# Substitutions in a minibinder against a Fusarium RanBP2-type domain-containing protein

The binder covers a patch of β-strands and neighbouring loops on the target, a RanBP2-type domain-containing protein from Fusarium. Nonpolar side chains lie on the strands, and lysines project from the loops. The binder, a helical protein of 75 residues, faces this patch with its third and fourth helices.

Target sequence: MSEMEGVVATQAVVAMDITEPDPHESRDENKPAFDIKKPKPTIQIRDNLLYWKCNQTLHDGSVCGSYNELDFKQCKDCKSRRGIGDDGTDAYGTKIAKIVFVNNKNGEELWQYASEE

Starting binder sequence: SIEILKQRIQEFLDNKYYQDPEKREYLLEFVQENADEDFRENARNFIAAVREADDAEEIKIYARFFLSILEDEEQ

Predicted structure:
């Protein structure tokens, strides 16, 4: 038994027997990981969202940067209305959110928070 | 036109196309090509938001919000 010739046919049969080995892995890969959950954008105002920072570019090319109380939608310094791209902060001025959309009909703001509560 | 854009976004939501990366990119290209001057900035912001999203539910939220903006502009 010095030489075997039917090797090619055996190899083809083996390859066909190994079809889709991991269908359940495909289901797992389609789901996002749960260890760190990115917050969903929301109209909800968290308890620690207290101020907003105006990011309007001024006439001289600088950014306004004024901090305003959340209840006031007009920047106290440059008078721009709060909108997309402005930051939400906690009591210490730390950025915790940003506005990603504004509904022009009713003024609702869609906030994206940086982390889960 | 704005009507064609609204129809395409509604189909995207109704058929859950936000779960399919190829369907998402197709919508984004369509939005970029069909955003006229009146809502081009909102379209740009929508495209950026979808590309930054890692979760299909975020994309669904963005698409619903963008659709409501387009419906308001009709008035």
């Amino acid at each position: 038994m010095s030489e075997m010739e039917g090797v090619v046919a055996t190899q083809a049969v083996v390859a066909m027997d190994i079809t889709e080995p991991d269908p359940h892995e495909s289901r797992d890969e389609n789901k996002p990981a749960f260890d760190i959950k990115k917050p969903k954008p929301t109209i909800q105002i968290r308890d620690n969202l207290l101020y907003w920072k105006c990011n309007q570019t001024l006439h001289d090319g600088s950014v306004c940067g004024s901090y305003n109380e959340l209840d006031f939608k007009q920047c106290k310094d440059c008078k721009s209305r709060r909108g997309i791209g402005d930051d939400g902060t906690d009591a210490y001025g730390t950025k915790i959110a940003k506005i990603v959309f504004v509904n022009n009909k009713n003024g609702e703001e869609l906030w994206q928070y940086a982390s889960e509560e | 036109s704005i009507e064609i854009l609204k129809q395409r976004i509604q189909e995207f939501l109704d058929n859950k196309y936000y779960q399919d990366p190829e369907k998402r990119e197709y919508l984004l290209e369509f939005v970029q090509e069909n955003a006229d001057e009146d809502f081009r900035e909102n379209a740009r912001n929508f495209i950026a938001a979808v590309r930054e999203a890692d979760d299909a539910e975020e994309i669904k939220i963005y698409a619903r919000f963008f659709l409501s903006i387009l419906e308001d502009e009709e008035q």

All structures and outcomes here are model predictions, not experimental measurements. Each design is built on, and compared with, the parent sequence, meaning the best one up to that point. Substitutions always refer to the binder.

## 1. p.Phe65Leu

Binder Phe65, in helix 4, rests against target Phe101 and Leu110. The p.Phe65Leu substitution is predicted to diminish binding, and it is dropped. The variant cannot be placed reliably on the target. Leucine is still hydrophobic, but probably lacks the reach and flat face with which the ring covers these residues.

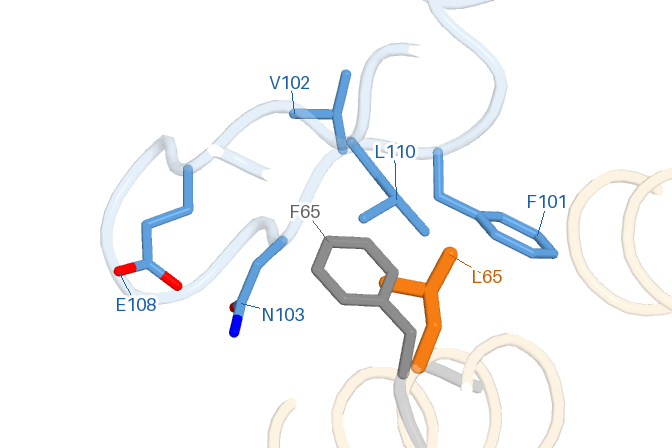
The p.Phe65Leu variant is overlaid on the parent pose near target Phe101 and Leu110, with the old side chain gray, the new one orange and target residues blue. These views use one predicted model apiece and draw its polar contacts as dashes; the text follows the consensus of the predictions, so the two can differ.

## 2. p.Ile69Arg

One turn along helix 4, binder Ile69 lies against target Phe101 and Asn103. In the model, p.Ile69Arg underperforms the parent sequence and is discarded. Its binding position is uncertain. A long, charged side chain is probably a poor replacement for compact nonpolar cover beside an aromatic ring.

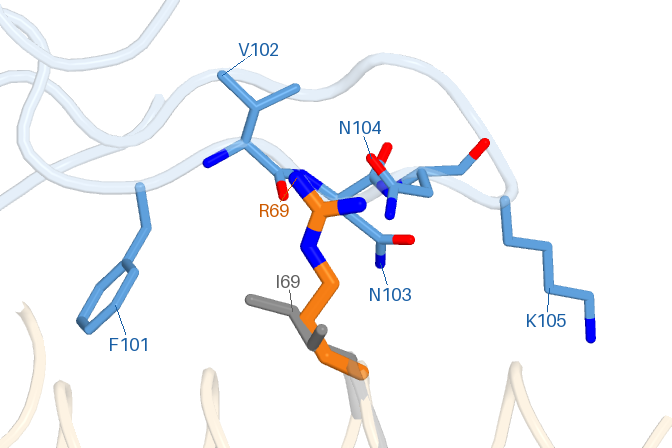
The p.Ile69Arg variant is overlaid on the parent pose near target Phe101, Asn103 and Lys105.

## 3. p.Ala49Ile and p.Glu57Trp

Binder Ala49, in helix 3, only grazes target Phe101, while Glu57, in helix 4, leans on target Lys40. For p.Ala49Ile with p.Glu57Trp, essentially no change in affinity is predicted, and neither is kept. Ile49 meets target Val100, and Trp57 covers target Lys40 and Pro41. However, the binder shifts and its Ile69 leaves target Phe101. Gains and losses may cancel, though the substitutions cannot be judged separately.

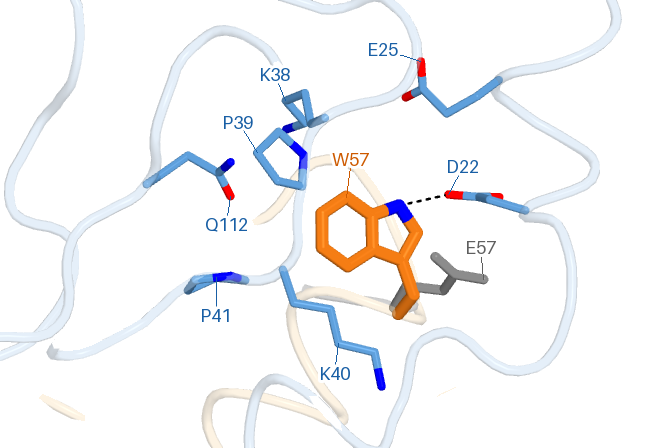
The p.Glu57Trp site is shown near target Lys40 and Pro41, with the old binder overlaid on the new pose.

## 4. p.Asn42Asp

Binder Asn42, in helix 3, makes marginal contact with target Phe101 and Asn104. Predicted binding strength for p.Asn42Asp is much higher than for the parent sequence, which it replaces. Asp42 forms a hydrogen bond to target Asn104 and a salt bridge with target Lys105, while binder Phe65 gains contact with target Glu108. The carboxylate plausibly suits this loop by adding a complementary charge with no extra bulk.

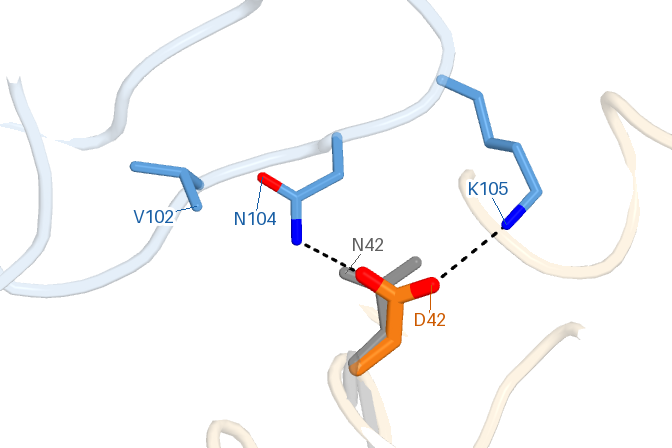
The p.Asn42Asp site is shown near target Asn104 and Lys105, with the old binder overlaid on the new pose.

## 5. p.Ile59Val

Binder Ile59, in helix 4, has no persistent target contact. The p.Ile59Val variant is predicted to perform on par with the parent sequence and is not retained. Valine also stays off the target. The salt bridge from binder Asp42 to target Lys105 disappears, suggesting that this bridge alone does not explain the previous gain.

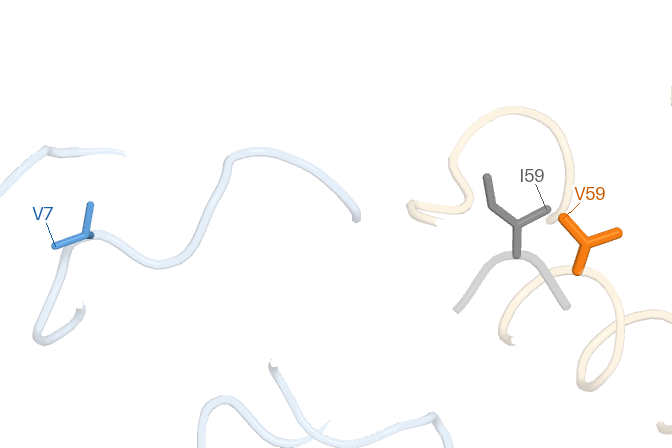
The p.Ile59Val site is shown with target Val7.

## 6. p.Tyr62His

This design examines p.Tyr62His in helix 4, where the tyrosine spans target Pro41, Val100, Phe101 and Leu110. Modelled binding is greatly diminished, and the parent stands. No dependable binding arrangement emerges. Histidine keeps a ring, but is probably too small and polar for this hydrophobic surface.

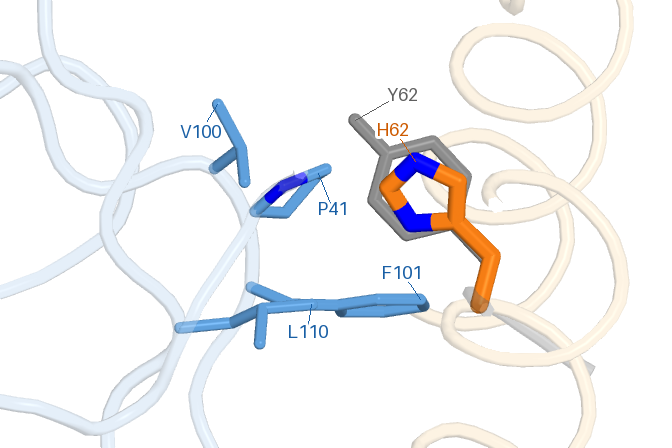
The p.Tyr62His site is shown with target Pro41, Val100, Phe101 and Leu110.

## 7. p.Tyr62Asp

The p.Tyr62Asp substitution replaces the same tyrosine over the same nonpolar target residues. This design is predicted to fall far short of the parent sequence and is discarded. Again the binder's placement is unresolved. Aspartate removes the ring and would bring a charge against nonpolar groups. Both replacements point to a need for a large, mostly hydrophobic side chain.

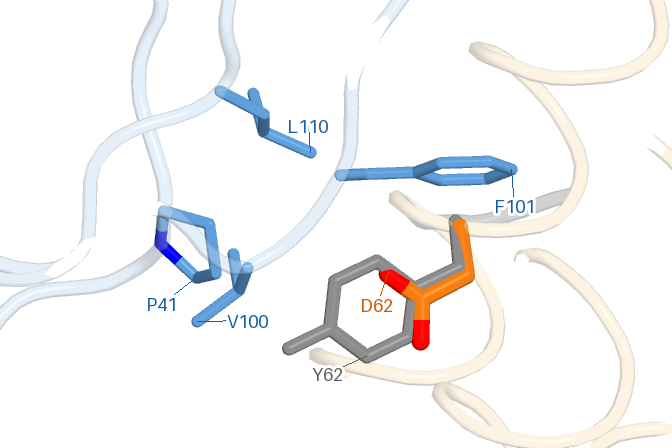
The p.Tyr62Asp variant is overlaid on the parent pose near target Pro41, Val100, Phe101 and Leu110.

## 8. p.Arg24Gln and p.Asp36Gly

Neither binder Arg24, in helix 2, nor Asp36, in a loop, contacts the target consistently. Together, p.Arg24Gln and p.Asp36Gly give a predicted gain of affinity, and both are carried forward. The new residues also lack stable target contacts, so the interface does not explain the gain. An effect on the binder's own fold is possible, but neither substitution can be credited alone.

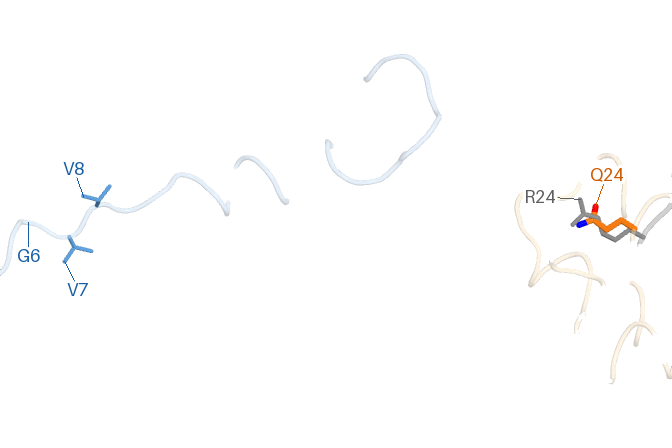
The p.Arg24Gln site is shown with target Gly6, Val7 and Val8.

## 9. p.Ala49Leu

In the current parent, binder Ala49 just brushes target Val100. With p.Ala49Leu, binding is predicted to be far stronger, and this design becomes the parent sequence. Leu49 sits against target Val100 and Phe101, and binder Asn45 gains a hydrogen bond to the Val100 backbone. Binder Tyr62 gives up its Val100 contact, and binder Glu58 loses a hydrogen bond to target Gln112.

Leucine probably fills nonpolar space that alanine leaves open. Isoleucine here brought no net gain in design 3, but it came with another substitution and an earlier parent, so a preference for leucine's shape remains tentative.

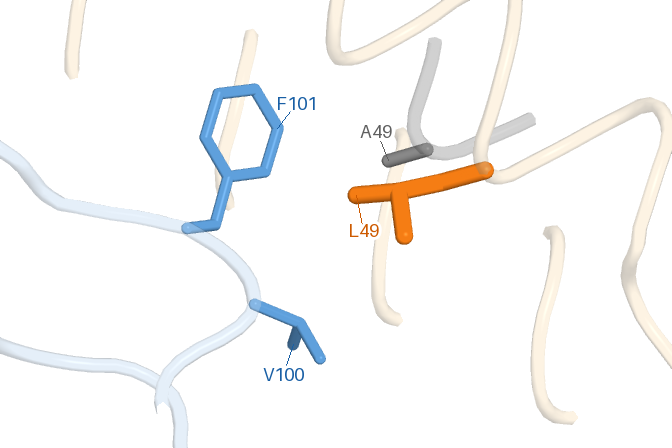
The p.Ala49Leu site is shown with target Val100 and Phe101.

## 10. p.Ser68Arg and p.Glu73Ile

In helix 4, binder Ser68 lightly touches target Asn103, and Glu73 skims target Lys105. The variant with p.Ser68Arg and p.Glu73Ile is expected to perform about as well as the parent sequence, and neither is adopted. Arg68 grazes target Asn103 and Asn106, and Ile73 stays at the fringe of Lys105. Both positions appear too peripheral to contribute much.

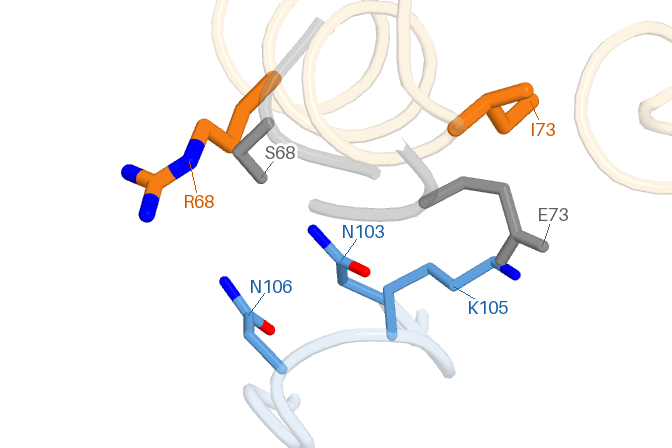
The p.Ser68Arg and p.Glu73Ile sites are shown with target Asn103, Lys105 and Asn106.

## 11. p.Asp54Glu

Binder Asp54, in the loop before helix 4, forms a salt bridge with target Lys38. Predicted binding is largely unaffected by p.Asp54Glu, and aspartate stays. The longer glutamate keeps only a glancing contact with Lys38. The bridge seems dispensable, as ion pairs exposed to water often are.

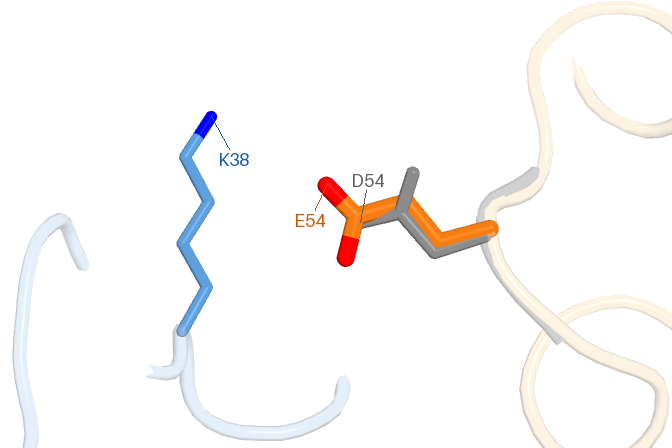
The p.Asp54Glu site is shown with target Lys38.

## 12. p.Ile61Met

Binder Ile61, in helix 4, nestles against target Lys40, Pro41 and Leu110. The p.Ile61Met design is computed to underperform the parent sequence by a wide margin and is dropped. Met61 retains only the Pro41 contact. Binder Asp54 also loses its bridge to target Lys38, and binder Glu57 leaves target Lys40. Branched isoleucine probably braces the target's loop and strand together in a way that flexible, unbranched methionine does not.

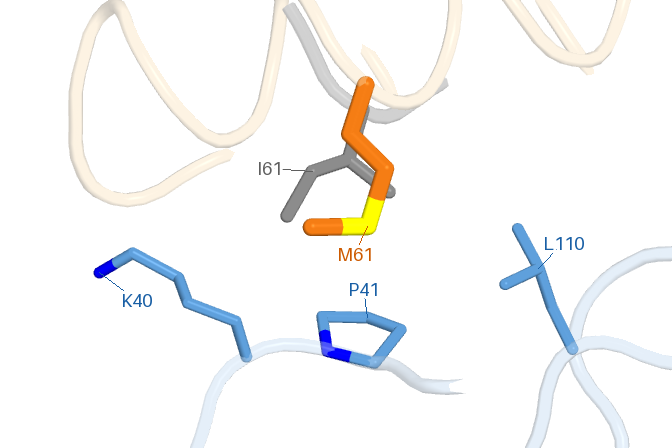
The p.Ile61Met site is shown with target Lys40, Pro41 and Leu110.

## 13. p.Ile9Val

Binder Ile9 lies in helix 1, away from the target. No appreciable change in affinity is predicted for p.Ile9Val, so the parent remains. Valine is likewise out of contact, and the fold apparently tolerates the smaller side chain. A salt bridge appears between binder Glu73 and target Lys105, without evident benefit.

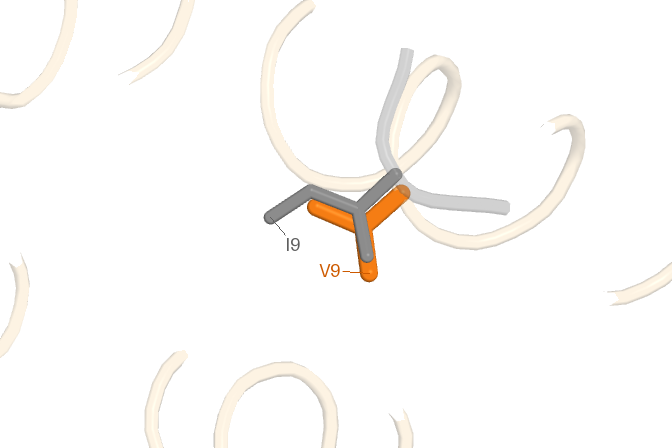
The p.Ile9Val site is shown, with no target residue close enough to draw.

## 14. p.Ser68Arg

Here p.Ser68Arg is made alone, replacing the serine at the edge of target Asn103. Modelled binding strength seems level with the parent sequence, and serine is retained. Arginine brushes target Asn103, Asn106 and Glu108 without forming a salt bridge. As in design 10, its added length apparently yields only loose contact.

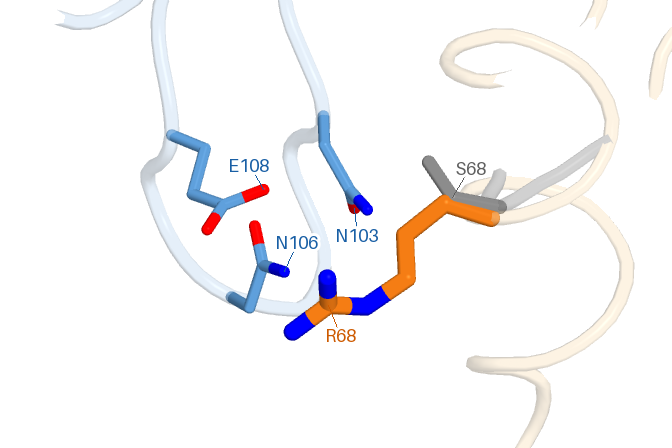
The p.Ser68Arg site is shown with target Asn103, Asn106 and Glu108.

## 15. p.Asn45Tyr and p.Phe66His

Binder Asn45, in helix 3, contacts target Ile84 and Phe101 and hydrogen-bonds to the target Val100 backbone. Binder Phe66, in helix 4, also adjoins Phe101. With p.Asn45Tyr and p.Phe66His, the design is predicted to perform far worse than the parent sequence, and both are discarded.

The binder adopts a different pose, with Tyr45 against target Ala33 and Phe101 and His66 making no lasting contact. Added bulk and a lost hydrogen bond at position 45, reduced nonpolar cover at 66, or both could be responsible.

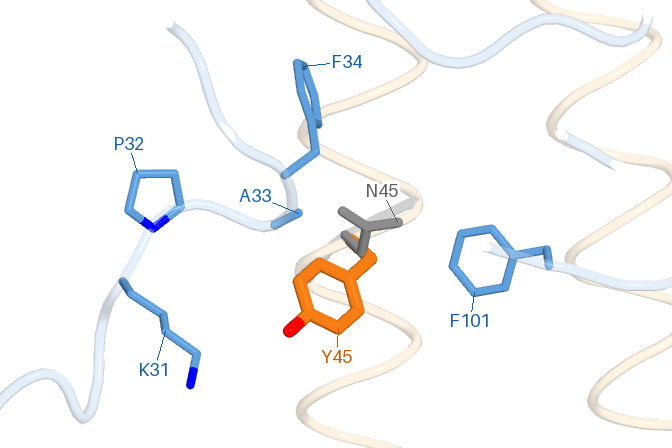
The p.Asn45Tyr site is shown near target Ala33 and Phe101, with the old binder overlaid on the new pose.

## 16. p.Glu74Ala

Binder Glu74, at the end of helix 4, makes slight contact with target Lys105. The p.Glu74Ala substitution leaves predicted binding about the same and is not kept. Alanine does not reach the target, suggesting that the glutamate contributes little.

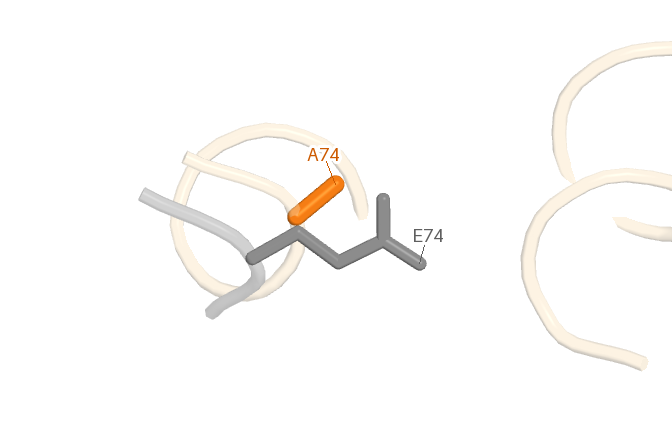
The p.Glu74Ala site is shown, with no target residue close enough to draw.

## The final design

The best sequence is design 9, which carries p.Arg24Gln, p.Asp36Gly, p.Asn42Asp and p.Ala49Leu. It is predicted to bind far better than the starting binder, with a confidently modelled interface.

Final binder sequence: SIEILKQRIQEFLDNKYYQDPEKQEYLLEFVQENAGEDFREDARNFIALVREADDAEEIKIYARFFLSILEDEEQ

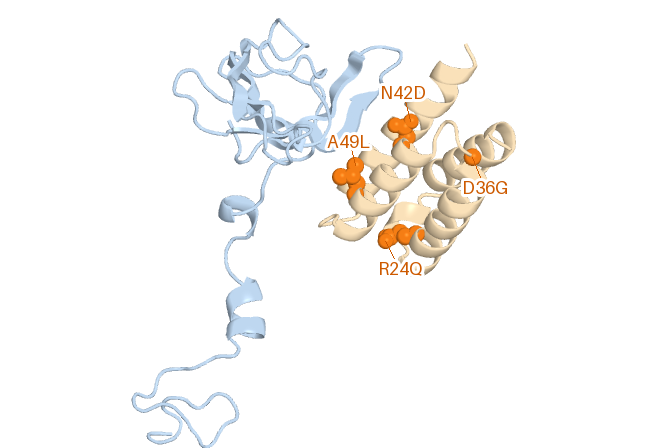
The final complex is shown with the target pale blue, the binder pale orange and side chains that differ from the start as orange spheres.

## What the target wants from a binder

The predictions favor close nonpolar cover of target Val100, Phe101, Leu110 and Pro41. On the binder, that means large aromatic rings at 62 and 65, branched isoleucine at 61, a compact hydrophobic residue at 69 and leucine at 49. Binder Phe46 and Phe66 also surround target Phe101, although neither is tested alone.

At the polar rim, the models favor aspartate at binder position 42, though its contacts with target Asn104 and Lys105 are not steady features of the final complex. Binder Asn45 hydrogen-bonds to the target Val100 backbone, and binder Asp72 engages target Asn103, Lys105 and Asn106. Binder Asp54 and Asp55 pair with target Lys38 and Lys40, respectively, but individual salt bridges appear to matter less than the core. Binder positions 68, 73 and 74 tolerate the changes tried.

The changes to avoid, according to the predictions, are shrinking the central aromatic rings, putting polar or charged groups against the hydrophobic patch, trading Ile61 for a flexible chain, and replacing Asn45 and Phe66 together with tyrosine and histidine.